User: The target is an N-acetyltransferase from Paracoccus.

Target sequence: MPDYHFRPVDRDDLPMLAEWLRDPLVAEWWPVPDHQLTLVTEDLDRAVMRQFIALHGEKPVGYAQCYPAHHWPAPHFHDLPPDTIAIDVFGAPEGRGHGGAWLRALGDLLLRETSLLVIDPSPDNRRAIRAYEKAGFTGDTVRLDSEGQSVRIMTRLR

Starting nanobody, numbered sequentially: QLQLVESGGGLVQAGGSMRLSCAASGTIEGYRMGWHRQAPGKQRELVARILADLIQYDDSVKGRFTISRDNTKNTVYLQMNSLKVEDTAVYYCAAAELRRGGGSFGTVYWGQGTQVTVSS

Predicted starting complex, target first:
């Protein structure tokens, strides 16, 4: 029986998150680990960005952040419902290969609050795309983000 | 609000070189800086971008163009060598605020553009 649950990130988690961000498999898609940690740290004081540690039992296995998809300018989300929640994630090294399972569990919780979830990986991030499909996300539409980079729009309905 | 001003554009013969500069009104540390271009009748496209030591080029300019930054002067440069007629475009400087992983959201600041014309 999977025992995934979630708790808010706090400042005591930052050293662990710093180590996860330096993992080459994470840094490939979350580049410049020190800069990414600065962003995560700044968001601790930003209520609109909800930040979670995913736990399997008592073991931290992943990081997730979520926010209203329309809070910041995001042309690639322009036609999504107003209550859409956007999600970004990375996994702990020891949680490798299990990201789909805990993301599915997080999605189940978030869909109690909203009708639609969205996640927007690079189309080249095939590992993440497979994990997101296992978590119940679908869609193959590719759009340009604010910088003109391709992102794949994947959604999950209640 | 970050303001970006491009300079250095103009007319150049094919095979020539040109250096573009982009001066920012404040610190560029923490931004993914980039150069984009738009030829007549085409969509704006990425040319080069830089975040810390991570540099990306469009395939059409690799080996000919070099992006660099000077954080103490809040300036980004594009050195363009071996210019071709198809490099003719308006070149725009961009500063993208990163808030997560490989994608971006939030504000992207753009300059007004500088014309580069490559004559045969």
């Amino acid at each position: 029986m999977p025992d995934y649950h979630f708790r808010p990130v706090d400042r005591d988690d930052l050293p662990m998150l710093a180590e996860w961000l330096r993992d080459p498999l994470v840094a490939e898609w979350w580049p410049v680990p020190d800069h990414q940690l600065t962003l995560v740290t700044e968001d601790l004081d930003r209520a609109v960005m909800r930040q979670f540690i995913a736990l399997h039992g008592e073991k931290p296995v992943g990081y997730a952040q979520c926010y209203p998809a329309h809070h910041w300018p995001a042309p690639h989300f322009h036609d999504l419902p107003p209550d859409t929640i956007a999600i970004d994630v990375f996994g702990a090294p020891e949680g490798r290969g299990h990201g789909g399972a805990w993301l599915r569990a997080l999605g189940d919780l978030l869909l109690r609050e909203t009708s639609l979830l969205v996640i927007d990986p690079s189309p080249d991030n095939r590992r993440a795309i497979r994990a997101y499909e296992k978590a119940g996300f679908t869609g193959d539409t590719v759009r340009l983000d604010s910088e003109g980079q391709s992102v794949r729009i994947m959604t999950r309905l209640r | 609000q970050l303001q970006l001003v491009e300079s250095g554009g103009g007319l150049v013969q094919a095979g020539g070189s040109m250096r573009l500069s982009c001066a920012a009104s404040g610190t560029i540390e923490g931004y993914r800086m980039g150069w984009h271009r738009q030829a007549p009748g085409k969509q704006r496209e990425l040319v080069a971008r830089i975040l810390a030591d991570l540099i990306q080029y469009d395939d059409s300019v690799k080996g000919r163009f070099t992006i660099s930054r000077d954080n103490t002067k809040n300036t980004v440069y594009l050195q363009m060598n071996s210019l071709k007629v198809e490099d003719t475009a308006v070149y725009y400087c961009a500063a993208a605020e990163l808030r997560r992983g490989g994608g971006s959201f939030g504000t992207v600041y753009w300059g007004q553009g500088t014309q580069v014309t490559v004559s045969s």

Expert: All structures and outcomes here are computed predictions rather than measurements.

User: Does Gly106Phe improve binding to the target?

Expert: No, predicted binding is far worse. In the binder's CDR3, Gly106 makes a backbone hydrogen bond with target Pro73, whereas the variant cannot be placed reliably. Such a close approach may leave no room for a ring.

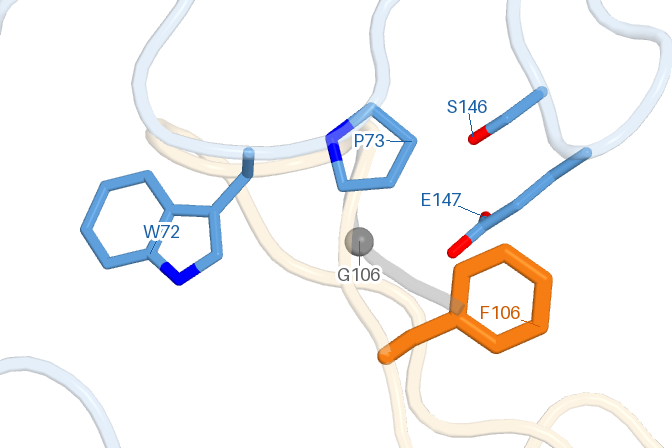
Gly106Phe, with the old residue gray, the new one orange, and target Trp72, Pro73, Ser146 and Glu147 blue. Each close-up shows one of several predicted models, with close polar atoms joined by dashes; the text counts only contacts that most of the models share.

User: What's the binding outcome of Arg100Pro?

Expert: A predicted improvement. Arg100 in CDR3 forms salt bridges with target Asp88 and Asp120 and a hydrogen bond to Tyr67. Proline instead rests against target Trp30, Leu39, Val40 and Gln65, hydrogen-bonding to Gln65 through its backbone. Its compact ring seems to suit this largely nonpolar patch. This variant becomes the parent, the base for further substitutions.

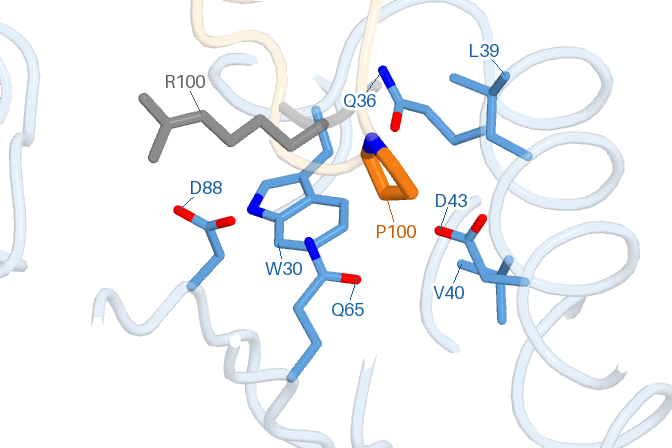
Arg100Pro with target Trp30, Leu39, Val40, Gln65 and Asp88.

User: Would the binder bind better or worse after Gly30Phe+Arg32Asn+Gly102Glu?

Expert: Much worse, the predictions suggest, with no dependable binding arrangement. Both glycines only graze the target, but Arg32 in CDR1 pairs with target Glu147. Losing that charge may matter, though the trial doesn't isolate it.

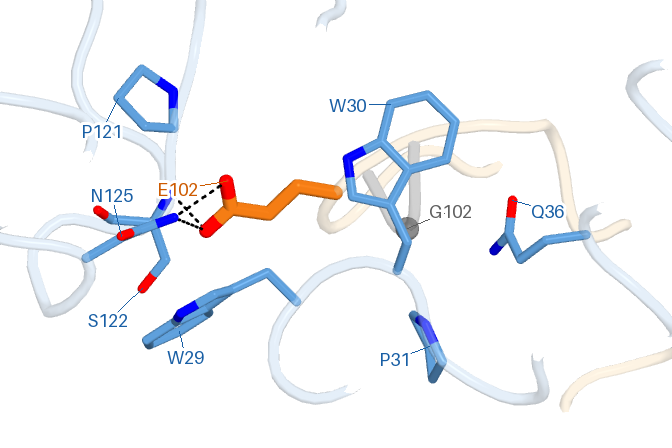
Gly102Glu with target Trp29, Pro31 and Gln36.

User: How would binding shift if the binder took on Phe105Arg?

Expert: It is predicted to strengthen. Phe105 in CDR3 lies against target Tyr67, while arginine only brushes Pro73, and binder Ser104 gains a hydrogen bond to target Ser146. These contacts don't clearly explain the gain. Arg105 joins the parent.

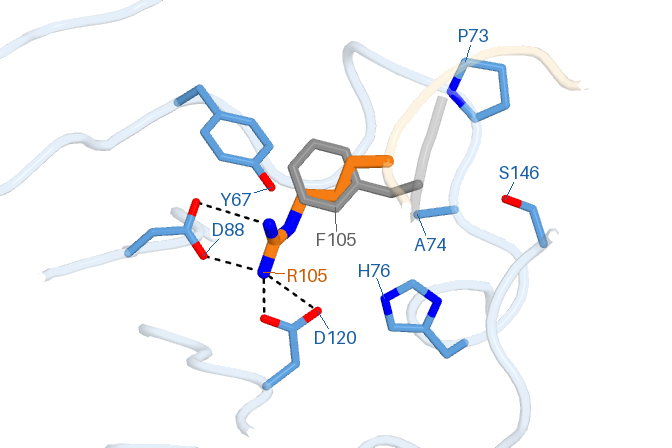
Phe105Arg with target Tyr67, Pro73 and Ser146.

User: Does Gly102Phe+Ser104Pro+Thr107Asp improve binding?

Expert: Yes, predicted binding improves, making this the new parent. Phe102 meets target Trp29 and Gln149, where glycine made little contact. Pro104 trades serine's hydrogen bond to target Ser146 for packing against Asp145 and Glu147, and Asp107 settles against target Pro73. Binder Gly106 switches its backbone hydrogen bond from target Pro73 to Ser146. Broader CDR3 packing plausibly helps, but no single substitution can take the credit.

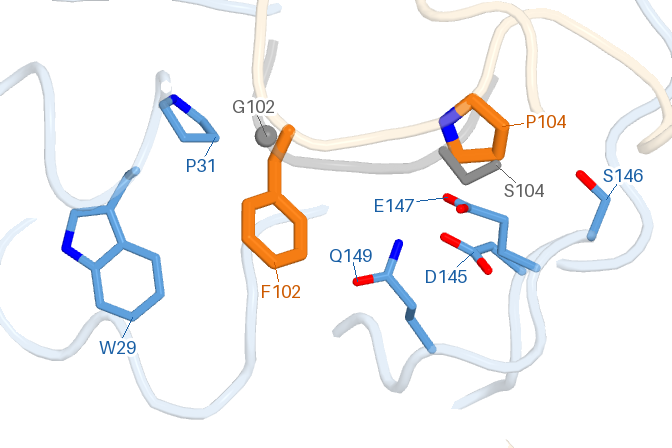
Ser104Pro and Gly102Phe with target Trp29, Asp145, Glu147 and Gln149.

User: What's the outcome of Pro100Met?

Expert: A large predicted reduction. Methionine reaches much the same nonpolar patch but lacks the backbone hydrogen bond to target Gln65. Neighbouring binder Arg99 also loses its contacts with target Tyr67 and its salt bridge to Asp88. Proline may hold the loop in a shape that serves both positions.

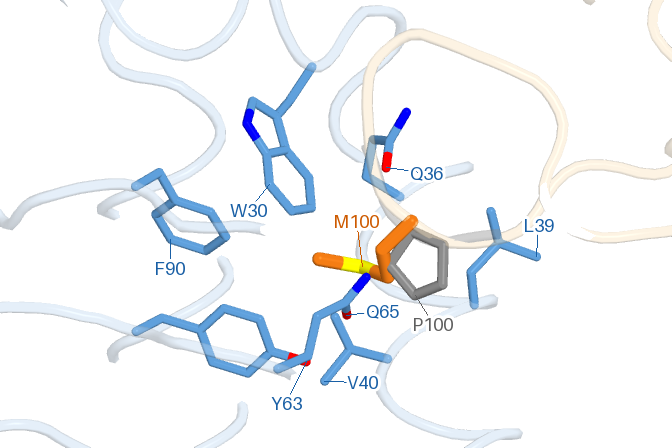
Pro100Met with target Trp30, Leu39, Val40 and Gln65.

User: Would binding be better or worse after Leu54Tyr?

Expert: Neither, it is expected to be similar. Either side chain at this CDR2 position covers target Pro31 and Val32, although binder Arg49 loses its hydrogen bond to target Gln149 and Phe102 its packing there. The parent keeps leucine.

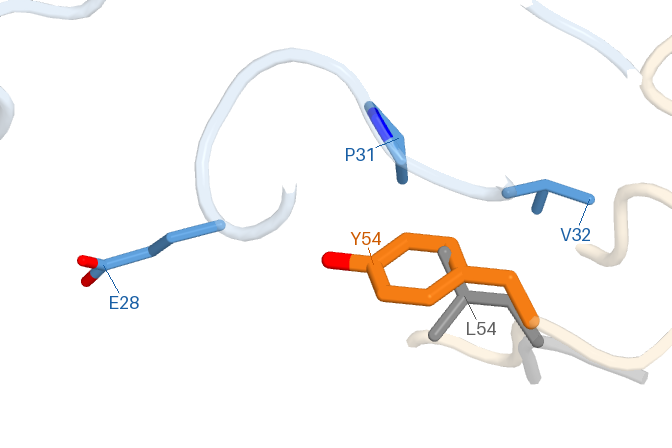
Leu54Tyr with target Glu28, Pro31 and Val32.

User: How would binding shift with Gly30Asn+Pro100Met+Val108Arg?

Expert: It is predicted to weaken sharply, and no trustworthy complex emerges. Pro100Met is already costly alone. Replacing Val108, which sits against target Ser146 and Glu147, may add to the damage, but its effect and that of peripheral Gly30Asn cannot be separated out.

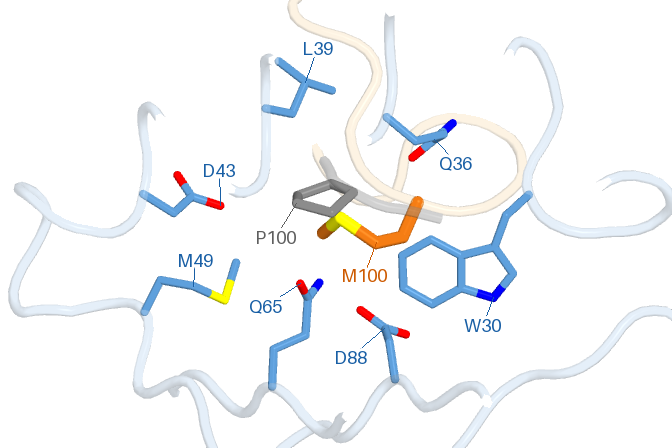
Pro100Met with target Trp30, Leu39, Asp43 and Gln65.

User: Does Arg105Tyr improve binding?

Expert: No, it makes modelled binding far worse. In the current parent, Arg105 forms a salt bridge with target Asp43 and lies along Trp72 and Arg46, despite the latter's like charge. Tyrosine keeps only Trp72, while binder Gly106 and Val108 lose contacts with target Ser146 and Glu147, respectively. A ring apparently cannot replace the charge pair.

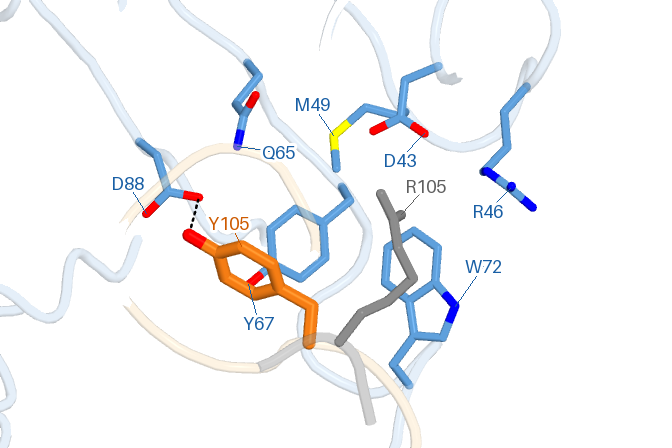
Arg105Tyr with target Asp43, Arg46 and Trp72.

User: What's the binding outcome of Arg32Gln+Arg49Met+Gly101Tyr?

Expert: A steep predicted drop, leaving the binder's placement uncertain. Both arginines form salt bridges with target Glu147 in the parent, and Gly101's backbone hydrogen-bonds to target Gln36. Lost charge, crowding by tyrosine, or both could be responsible.

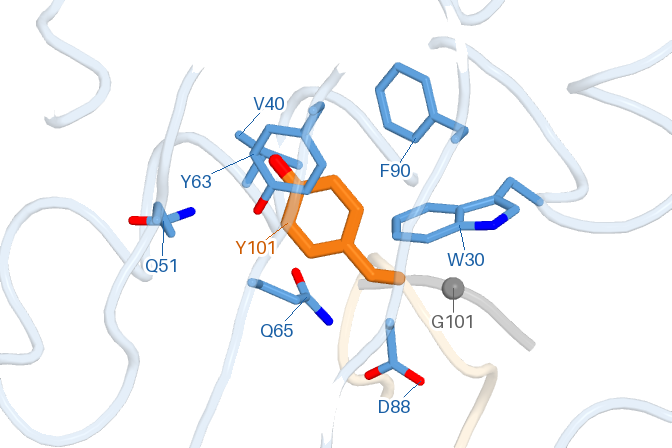
Gly101Tyr laid onto the parent's pose, with target Trp30, Val40, Tyr63 and Gln65.

User: Would the binder do better or worse after Arg105Ser?

Expert: Far worse, by prediction. Serine loses the salt bridge to target Asp43 and scarcely reaches Trp72. Binder Arg99 also loses its salt bridge to target Asp120, and contacts with target Gln149 fall away. Together with the tyrosine result, this suggests position 105 needs reach and positive charge.

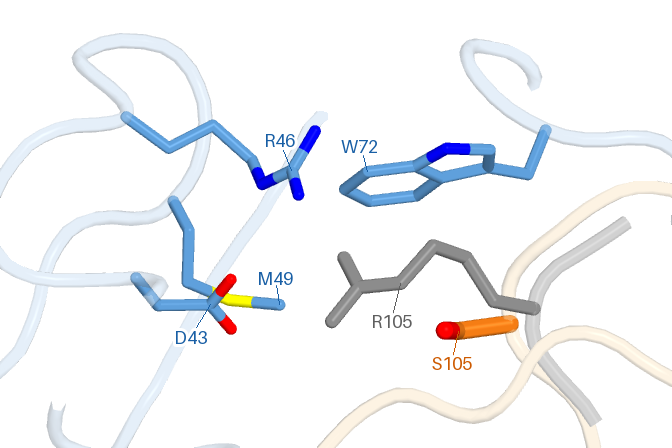
Arg105Ser with target Asp43, Arg46, Met49 and Trp72.

User: How would binding shift with Pro100Ile+Phe102Gly+Arg105Tyr?

Expert: It is expected to weaken greatly, with the binder sitting differently. Ile100 retains target Trp30 and the backbone bond to Gln65 but loses Leu39, Val40 and Asp43. Gly102 exchanges ring packing for a backbone hydrogen bond to target Tyr67, and Tyr105 merely skims target Ser146 and Glu147. Arg105Tyr is harmful alone, so the others' share is unclear.

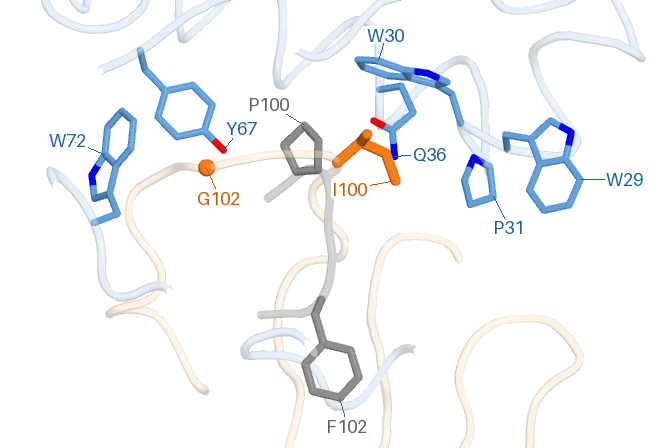
Pro100Ile and Phe102Gly, with the parent laid onto the new pose, near target Trp29, Trp30 and Tyr67.

User: Does Pro100Arg+Phe102Gly+Pro104Ser improve binding?

Expert: No, computed binding is much worse, with no reliable fit. Restoring these starting residues removes the rings that lie against the target around Trp30, Trp29 and Asp145. The loop may now depend on their combined packing and stiffness.

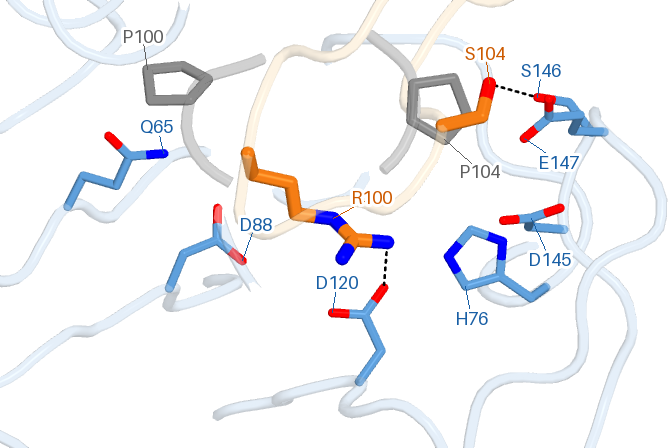
Pro100Arg and Pro104Ser with target Gln65, Asp88, Asp120 and Glu147.

User: What's the outcome of Gly30Gln+Ala52Val+Leu54Tyr?

Expert: A predicted improvement, and all three enter the parent. In CDR2, Ala52 hardly reaches target Val32, whereas the larger valine presses against Val32 and His35. Gln30 stays at the fringe near target His35, and Tyr54 covers target Pro31 and Val32 as leucine does. Since Leu54Tyr alone is neutral, valine is the likeliest contributor, though it isn't tested separately.

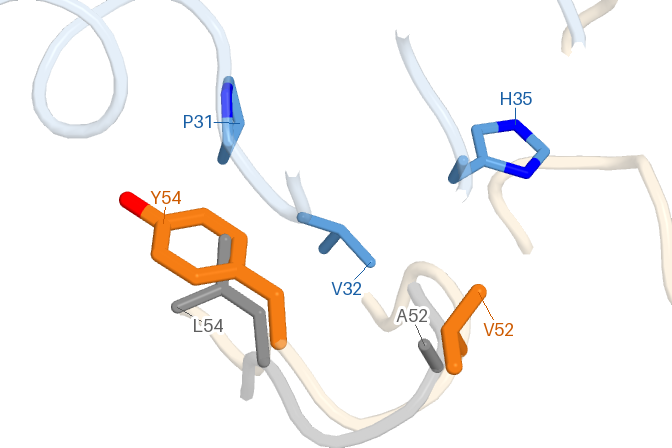
Leu54Tyr and Ala52Val with target Pro31, Val32 and His35.

User: Would binding be better or worse after Arg49Lys+Pro104Asn+Val108Ala?

Expert: Far worse, according to the predictions. Lys49 hydrogen-bonds to target Gln149 but loses arginine's salt bridge to Glu147. Asn104 replaces proline's packing with hydrogen bonds to target Ser146 and Glu147, and Ala108 swaps packing against Ser146 for a backbone bond. Binder Phe102 also leaves target Trp29. The new polar contacts seemingly fail to repay these losses.

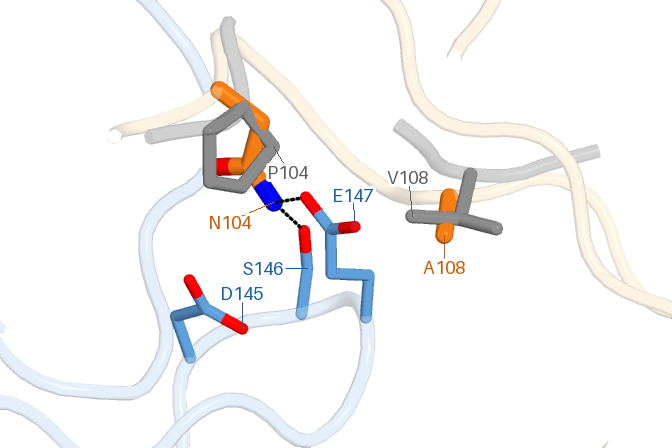
Pro104Asn and Val108Ala with target Asp145, Ser146 and Glu147.

User: Which design is best overall?

Expert: The parent carrying Gly30Gln+Ala52Val+Leu54Tyr+Arg100Pro+Gly102Phe+Ser104Pro+Phe105Arg+Thr107Asp. It is predicted to bind far better than the start, with a confidently modelled interface.

Its sequence: QLQLVESGGGLVQAGGSMRLSCAASGTIEQYRMGWHRQAPGKQRELVARILVDYIQYDDSVKGRFTISRDNTKNTVYLQMNSLKVEDTAVYYCAAAELRPGFGPRGDVYWGQGTQVTVSS

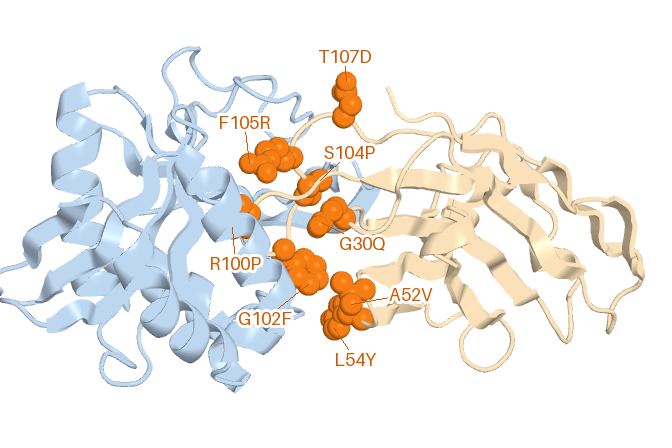
The whole final complex, with the target pale blue, the binder pale orange, and side chains that differ from the start as orange spheres.

User: What does this target want from a binder?

Expert: The predictions favor a closely packed CDR3. The clearest preferences are proline at 100, against target Trp30, Leu39 and Val40, and arginine at 105, reaching target Asp43 and Trp72. Grouped substitutions also support an aromatic ring at 102 by target Trp29, proline at 104 by target Asp145, and valine at CDR2 position 52 by target Val32. Position 54 accepts leucine or tyrosine.

The favored design also keeps its charge pairs: binder Arg32 and Arg49 with target Glu147, and binder Arg99 with target Asp88 and Asp120. The predictions argue against a bulky ring at 106, flexible methionine at 100, uncharged replacements at 105, and combinations that strip away the arginines or packing around target Glu147.